The starting design is a nanobody directed at a bacterial acyl-CoA thioesterase of the YbgC/FadM family. Its structures and all the effects described here come from prediction, and real binding may differ.

Target: MSRTDFVFPVRIHYEDTDAGGVVYHANYPRYMARTRTECLRELGHELVKLEQDFIFAVRSVSIDFLKPVFLNDLLQVHVTVARKGKTSLDIRHEIYRENIIVCHADVNVAGHVASSFRPQAIPFEVG

Starting design: QVQLQESGGGLVQPGGSLRLSCAASGTTVRRSALGWYRQAPGKERELVASIYTGDITVYAESVEGRFTISRDNVKNTLYLQMNSLKPEDTAMYYCRDFIRNSWGQGTQVTVSS

This is the structural model for those sequences.
Amino acid sequence: MSRTDFVFPVRIHYEDTDAGGVVYHANYPRYMARTRTECLRELGHELVKLEQDFIFAVRSVSIDFLKPVFLNDLLQVHVTVARKGKTSLDIRHEIYRENIIVCHADVNVAGHVASSFRPQAIPFEVG
Amino acid sequence: QVQLQESGGGLVQPGGSLRLSCAASGTTVRRSALGWYRQAPGKERELVASIYTGDITVYAESVEGRFTISRDNVKNTLYLQMNSLKPEDTAMYYCRDFIRNSWGQGTQVTVSS
Repeated sequence: MSRTDFVFPVRIHYEDTDAGGVVYHANYPRYMARTRTECLRELGHELVKLEQDFIFAVRSVSIDFLKPVFLNDLLQVHVTVARKGKTSLDIRHEIYRENIIVCHADVNVAGHVASSFRPQAIPFEVG
Repeated sequence: QVQLQESGGGLVQPGGSLRLSCAASGTTVRRSALGWYRQAPGKERELVASIYTGDITVYAESVEGRFTISRDNVKNTLYLQMNSLKPEDTAMYYCRDFIRNSWGQGTQVTVSS
């Protein structure tokens, strides 16, 4: 039933796991961040372009780990823009293995001038 | 409303080939994340191939090297080229749009001697 704006795959490799083949929980934010970057690339808002001097910084993350993930699992990482403010976005992530949700998160990101890290209104349309 | 319509299934001998099509309406395949699933009688539905932004493709190990997923943005159609078919590939094949969580009705593939 959940609406989603973007989906990107992540294959779990040995480096993602502990000795028992289970993904370290600390890696999930990295998968989420990668997916947000790919979402912005698809929309044409690549944040690393030198001419933009704009960056999102994560302000808060709330993560629920629902099921373990193992070596060689293929994950689908979802991005939904749940709320757009002038200087921030509320983003929801859901992570699936096949049709089974394994993790979900709520993330707040805020816009900044990259060179000074001062707050900045988001200079493009999202969602 | 999103509609997905599979076609191209049928009866084929082991070692043969089939090309499945999934015509989409009410959405575009260009920006979507799409996949092919299959389900044999008495078994769970499994993801066999998927395609994402940038034409990144992922395959189940059981079909890698034999199946190829692709899309045609002009025809708004997703494809699955299935080569070197084996009896174990016999199943109902479904296309899915991950963004809309929409499924097609399925097309039967039967591989038998």

Numbering runs sequentially along each chain, without an antibody scheme. The nanobody's CDR loops gather around the target strand that carries Phe6, Val7, Phe8 and Pro9. CDR1 and CDR2 also reach the target's helical Glu42, while the framework meets its Glu98 and Asn99 loop. All substitutions are in the binder, and each mutant is compared with the working design, the best so far.

## Valine at 52

What does Tyr52Val do in CDR2? Computed binding goes down sharply. The tyrosine rests against the target's Val7, Phe8, Pro9 and Gln76, whereas the mutant cannot be placed reliably. Valine is probably too short to span that surface.

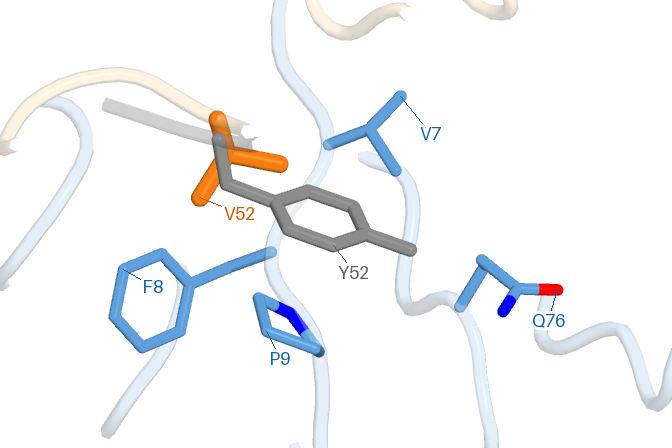
Tyr52Val overlaid on the earlier pose, with the old side chain gray, the new one orange, and target Val7, Phe8, Pro9 and Gln76 blue. Throughout, dashed lines are the polar contacts of just the one model drawn; the description keeps to bonds found in a majority of the models.

## Positions 53 and 57

How do Thr53Pro and Thr57Ile fare together in CDR2? The mutant underperforms in silico. Thr53 touches the target's Phe6 and Phe8 and hydrogen-bonds to its Glu42. Proline touches Phe6 and Glu42 but loses that bond and Phe8, and binder Ala33 leaves target Val7. Neither residue at 57 makes steady contact, so the missing hydroxyl at 53 is a plausible, unproven cause.

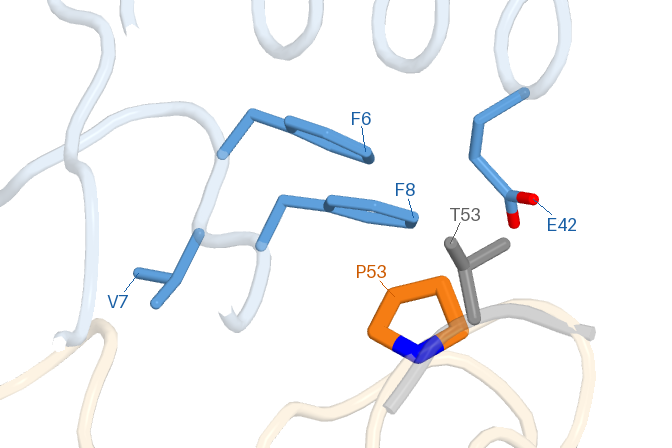
Thr53Pro beside target Phe6, Val7, Phe8 and Glu42.

## Positions 58 and 98

What about Val58Glu in CDR2 with Phe98Met in CDR3? Computed binding goes up, making this the working design. Glu58 keeps valine's contacts with target Pro9 and Leu74 and adds a salt bridge to target Arg11. Flexible Met98 retains the contact with target Val7 and also reaches Gln76. Either substitution could be responsible.

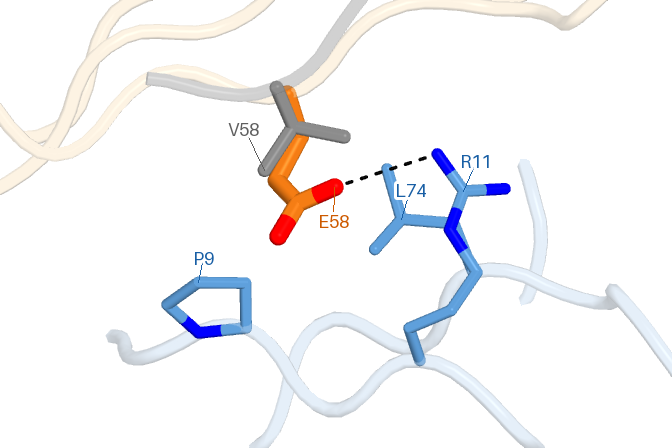
Val58Glu with target Pro9, Arg11 and Leu74.

## Tyrosine at 98

Does Met98Tyr suit CDR3? It underperforms badly in silico. Methionine lies against the target's Val7 and Gln76, but tyrosine leaves the pose uncertain. Since the starting design accommodates phenylalanine here, the added hydroxyl may matter more than the ring.

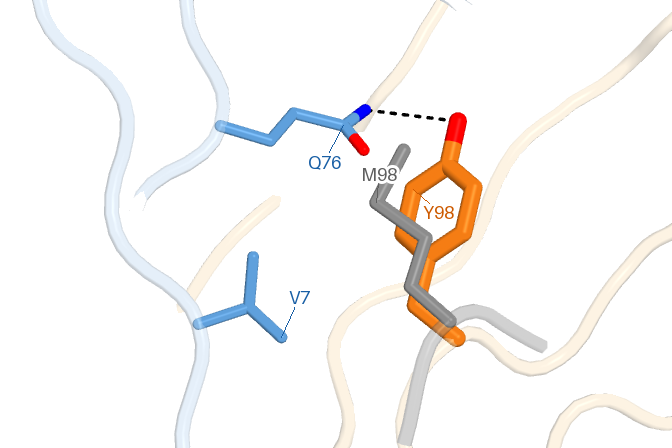
Met98Tyr near target Val7 and Gln76.

## Glutamine at 96

What follows from Arg96Gln in CDR3? This mutant outperforms the working design in silico and replaces it. Arginine by now only grazes the target's Glu98 and Asn99, and glutamine only grazes its Met1 and Asn99. Binder Tyr37, however, gains packing against that asparagine, so the shorter, neutral side chain may let the framework settle closer.

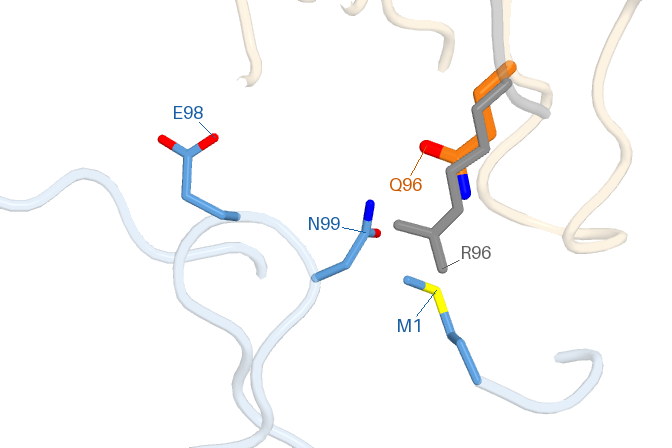
Arg96Gln with target Met1, Glu98 and Asn99.

## Tryptophan at 52

How does a larger ring fare, with Tyr52Trp? Computed binding drops steeply. Besides its packing, Tyr52 now hydrogen-bonds to target Gln76. Tryptophan yields no dependable pose, perhaps because it is bulkier and lacks the hydroxyl.

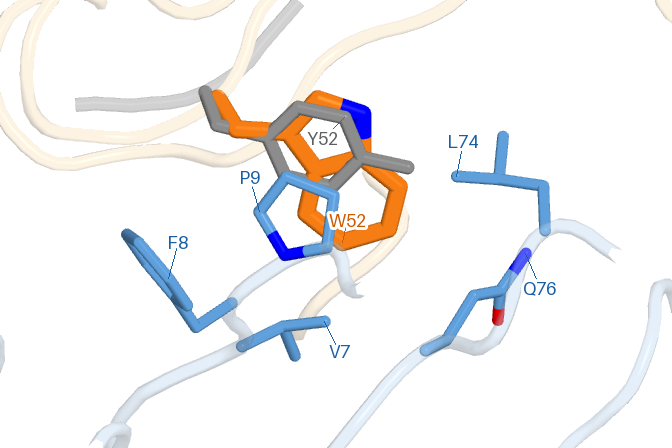
Tyr52Trp among target Val7, Phe8, Pro9, Leu74 and Gln76.

## Glycine at 52

And if Tyr52Gly removes the side chain? The mutant falls far behind in silico, with no settled pose. Glycine presumably leaves a gap where the ring covers the target's Val7, Phe8 and Pro9.

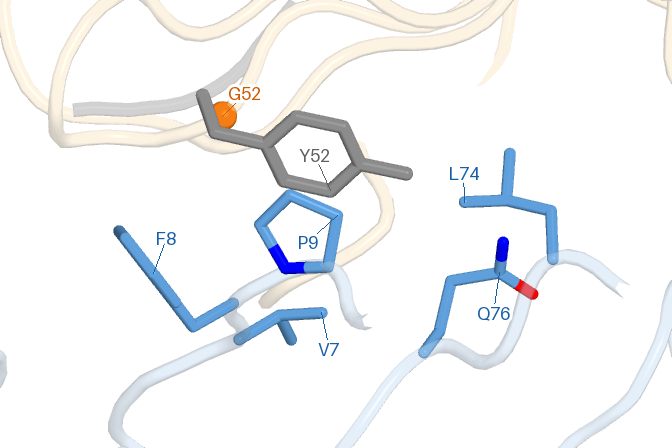
Tyr52Gly overlaid on the earlier pose, near target Val7, Phe8, Pro9 and Gln76.

## Isoleucine at 53

What happens with Thr53Ile? Computed binding goes far down, and the placement becomes unreliable. Isoleucine might seem suited to the target's Phe6 and Phe8, but like proline it cannot supply threonine's hydrogen bond to Glu42, which may explain the loss.

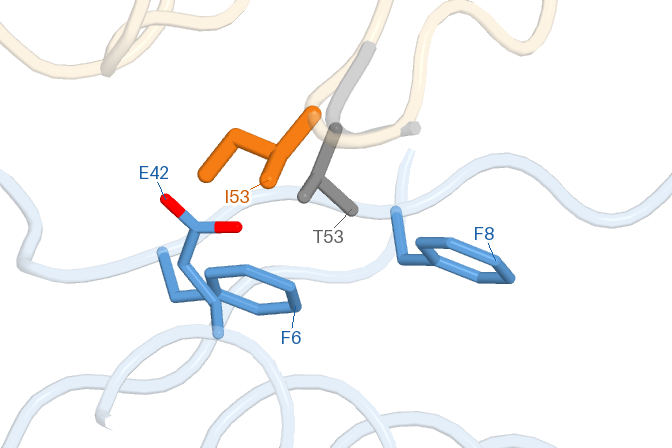
Thr53Ile overlaid on the earlier pose, beside target Phe6, Phe8 and Glu42.

## Positions 33 and 98

Where does Ala33Ser in CDR1 lead when paired with Met98Phe? The mutant underperforms heavily in silico and has no trustworthy pose. Both replaced residues touch the target's Val7. Serine brings polarity to that greasy spot and phenylalanine gives up methionine's flexibility, but their effects cannot be separated.

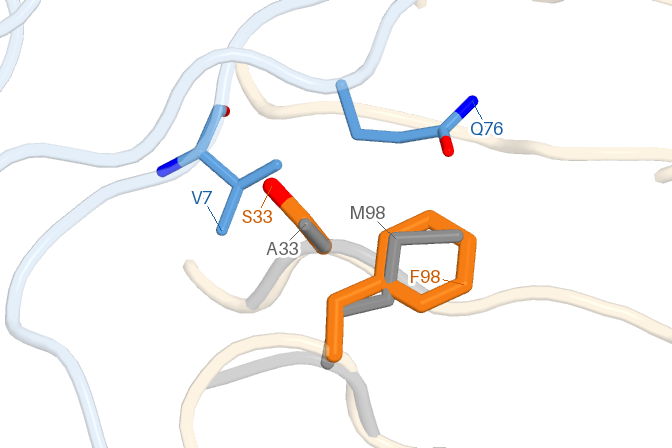
Met98Phe and Ala33Ser overlaid on the earlier pose, with target Val7 and Gln76.

## Asparagine at 52

Can Tyr52Asn serve in CDR2? Computed binding declines sharply, leaving no convincing pose. Asparagine can form hydrogen bonds, but it probably cannot both reach the target's Gln76 and cover its strand as tyrosine does.

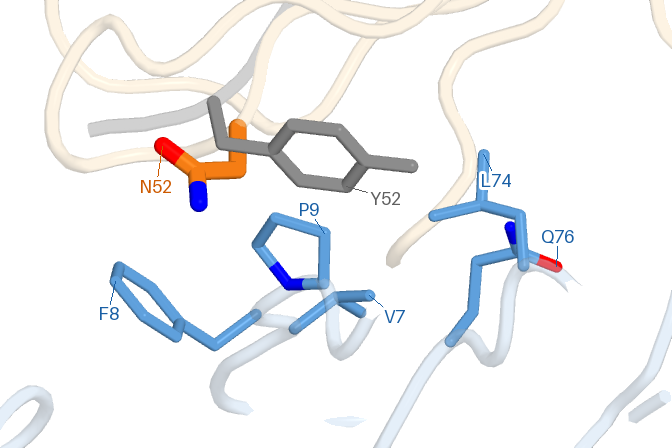
Tyr52Asn overlaid on the earlier pose, near target Val7, Phe8, Pro9 and Gln76.

## Phenylalanine at 31

What does Arg31Phe bring to CDR1? It brings a large fall in computed binding and an uncertain pose. Arginine forms a salt bridge with the target's Glu42. An uncharged ring cannot, which suggests that this pair helps anchor the loop.

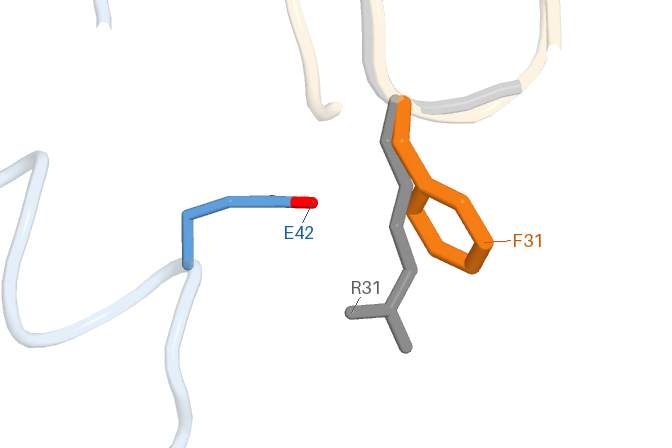
Arg31Phe overlaid on the earlier pose, with target Glu42.

## Positions 50 and 59

How do Ser50Ile and Tyr59Phe affect CDR2? Together they underperform severely in silico, with no reliable placement. Ser50 just brushes target Leu74, and Tyr59 bonds to target Arg11 through backbone, which phenylalanine could also offer. Crowding at 50 is possible, but the contacts do not explain the result.

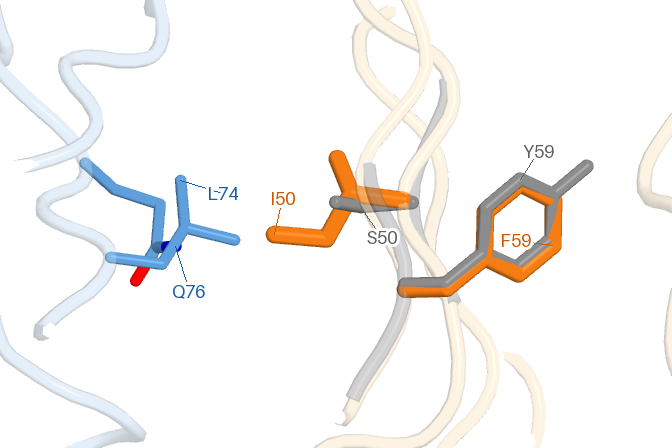
Tyr59Phe and Ser50Ile overlaid on the earlier pose, with target Leu74 and Gln76.

## Positions 52 and 100

What if Tyr52Asp joins Arg100Phe in CDR3? Computed binding plunges, and the pose is unresolved. Phenylalanine removes a positive charge near the target's Arg3, but aspartate puts a short, charged group where tyrosine covers a largely nonpolar patch. The other mutants at 52 make aspartate the likelier cause.

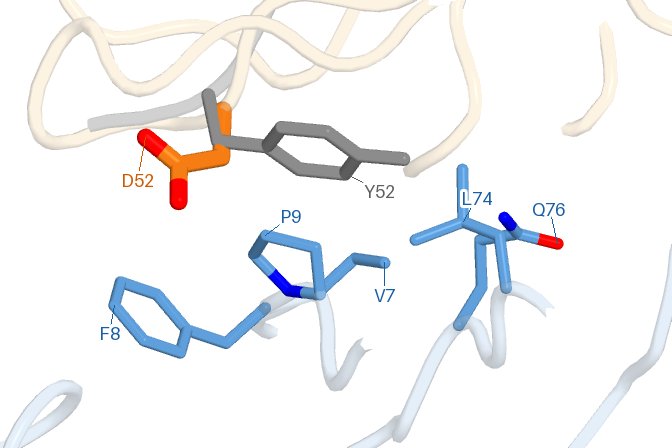
Tyr52Asp overlaid on the earlier pose, near target Val7, Phe8, Pro9 and Gln76.

## Positions 33 and 99

What comes of Ala33Val with Ile99Leu in CDR3? The mutant underperforms by a wide margin in silico and lacks a credible pose. Ala33 touches target Val7, while Ile99 lies on target Phe6 and Val7 and bonds backbone to backbone with target Thr4. Extra bulk at 33 or altered branching at 99 could disturb the fit.

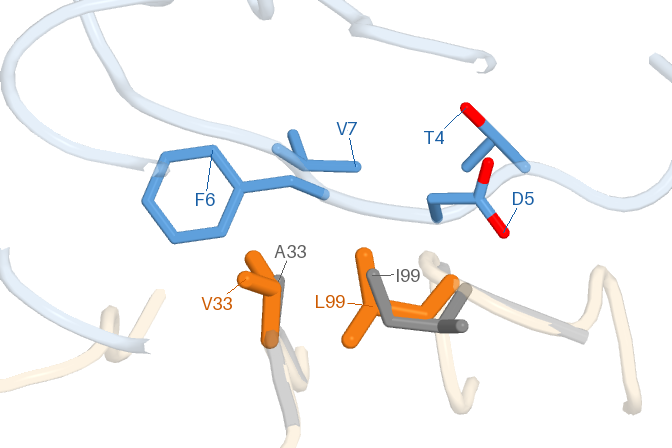
Ile99Leu and Ala33Val overlaid on the earlier pose, with target Thr4, Asp5, Phe6 and Val7.

## Positions 50 and 100

How does Ser50Met combine with Arg100Leu? Computed binding goes down steeply, with no secure pose. Leucine removes the like charge beside target Arg3, while methionine enlarges a residue that scarcely meets target Leu74. Position 50 may be short of room, though neither substitution is tested alone.

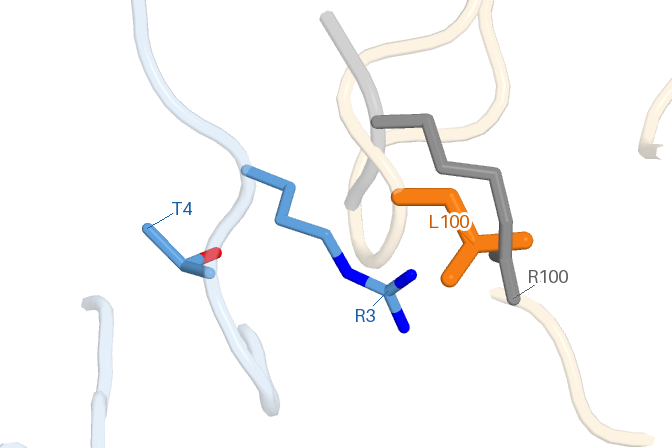
Arg100Leu near target Arg3 and Thr4.

## Alanine at 99

What does trimming CDR3 with Ile99Ala do? Computed binding rises, and the mutant becomes the working design. Alanine gives up the packing on target Phe6 and Val7 but keeps the backbone bond to target Thr4. Binder Tyr37 and Leu47 gain packing on target Glu98, while binder Glu58 loses target Pro9. The smaller side chain seems to let the nanobody reseat itself.

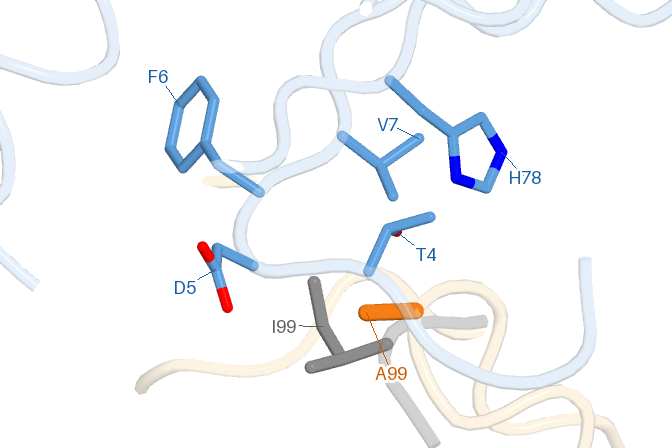
Ile99Ala with target Thr4, Asp5, Phe6, Val7 and His78.

## Alanine at 54

Does Gly54Ala matter in CDR2? Computed binding stays about level, so the working design keeps glycine. Neither residue touches the target steadily, and the methyl group apparently has little to add or disturb.

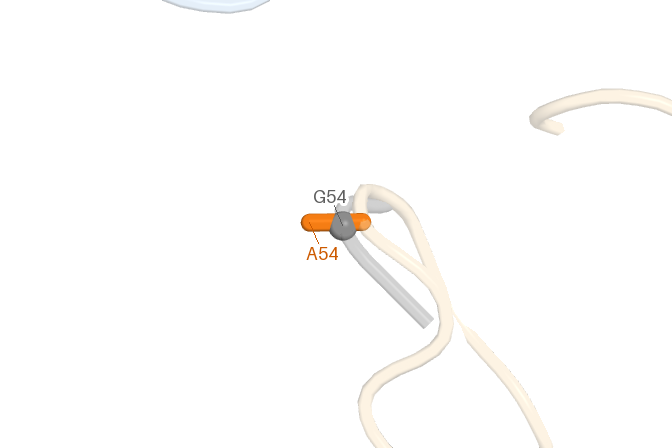
Gly54Ala, with no target residue close enough to be drawn.

## Positions 53 and 100

What do Thr53Ser and Arg100Ser do together? The mutant outperforms the working design in silico, and both are kept. Ser53 loses target Phe8 but preserves the Phe6 contact and the hydrogen bond to Glu42. Ser100 only skims target Arg3, where arginine pressed a like charge against it. Binder Asp97 gains a salt bridge to Arg3, and binder Arg31 gains packing on Glu42. Relieved repulsion is a reasonable explanation, although either substitution may contribute.

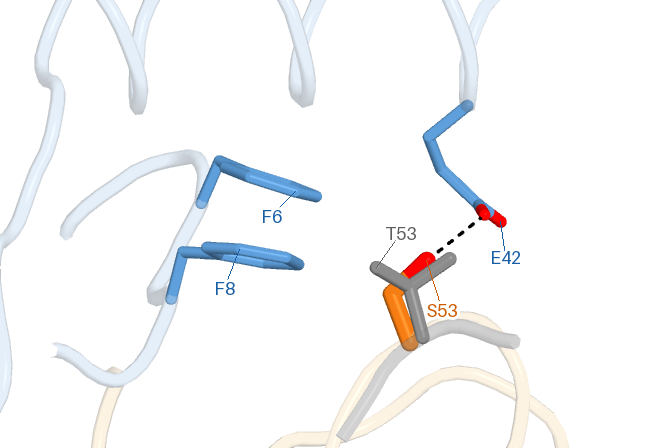
Thr53Ser beside target Phe6, Phe8 and Glu42.

## What the target asks for

The best design overall carries Thr53Ser, Val58Glu, Arg96Gln, Phe98Met, Ile99Ala and Arg100Ser. It far outperforms the starting design in silico, and its interface is predicted with confidence.

Final design: QVQLQESGGGLVQPGGSLRLSCAASGTTVRRSALGWYRQAPGKERELVASIYSGDITEYAESVEGRFTISRDNVKNTLYLQMNSLKPEDTAMYYCQDMASNSWGQGTQVTVSS

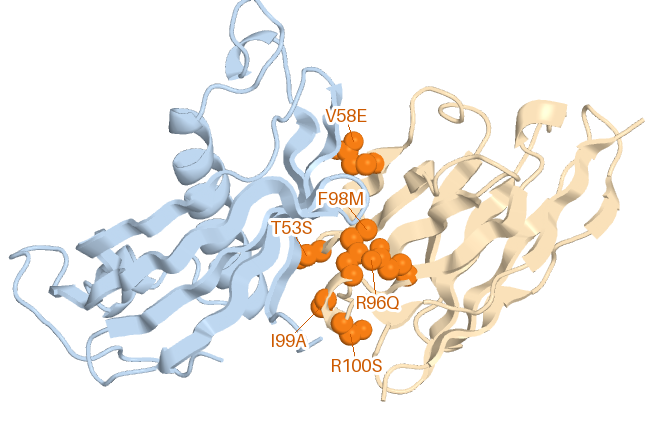
The final complex, with the target pale blue, the binder pale orange and side chains that differ from the start as orange spheres.

The predictions favor tyrosine at binder position 52, covering the target's Phe8 and Pro9 and bonding to its Gln76. Around it, they favor polar partners for the target's charges: Arg31 and a small hydroxyl side chain at 53 for Glu42, Glu58 for Arg11, and Asp97 for Arg3.

In the binder's CDR3, the predicted preference is for neutral Gln96, flexible Met98 and small Ala99 and Ser100, though the evidence for Met98 and Ser100, as for Glu58, comes from paired substitutions. Framework Tyr37 and Leu47 hold the target's loop at Glu98.

The predictions argue against replacing Tyr52 or Arg31, losing the hydroxyl at 53, or putting tyrosine at 98. More tentatively, they discourage enlarging Ala33 or Ser50 and placing positive charge beside the target's Arg3.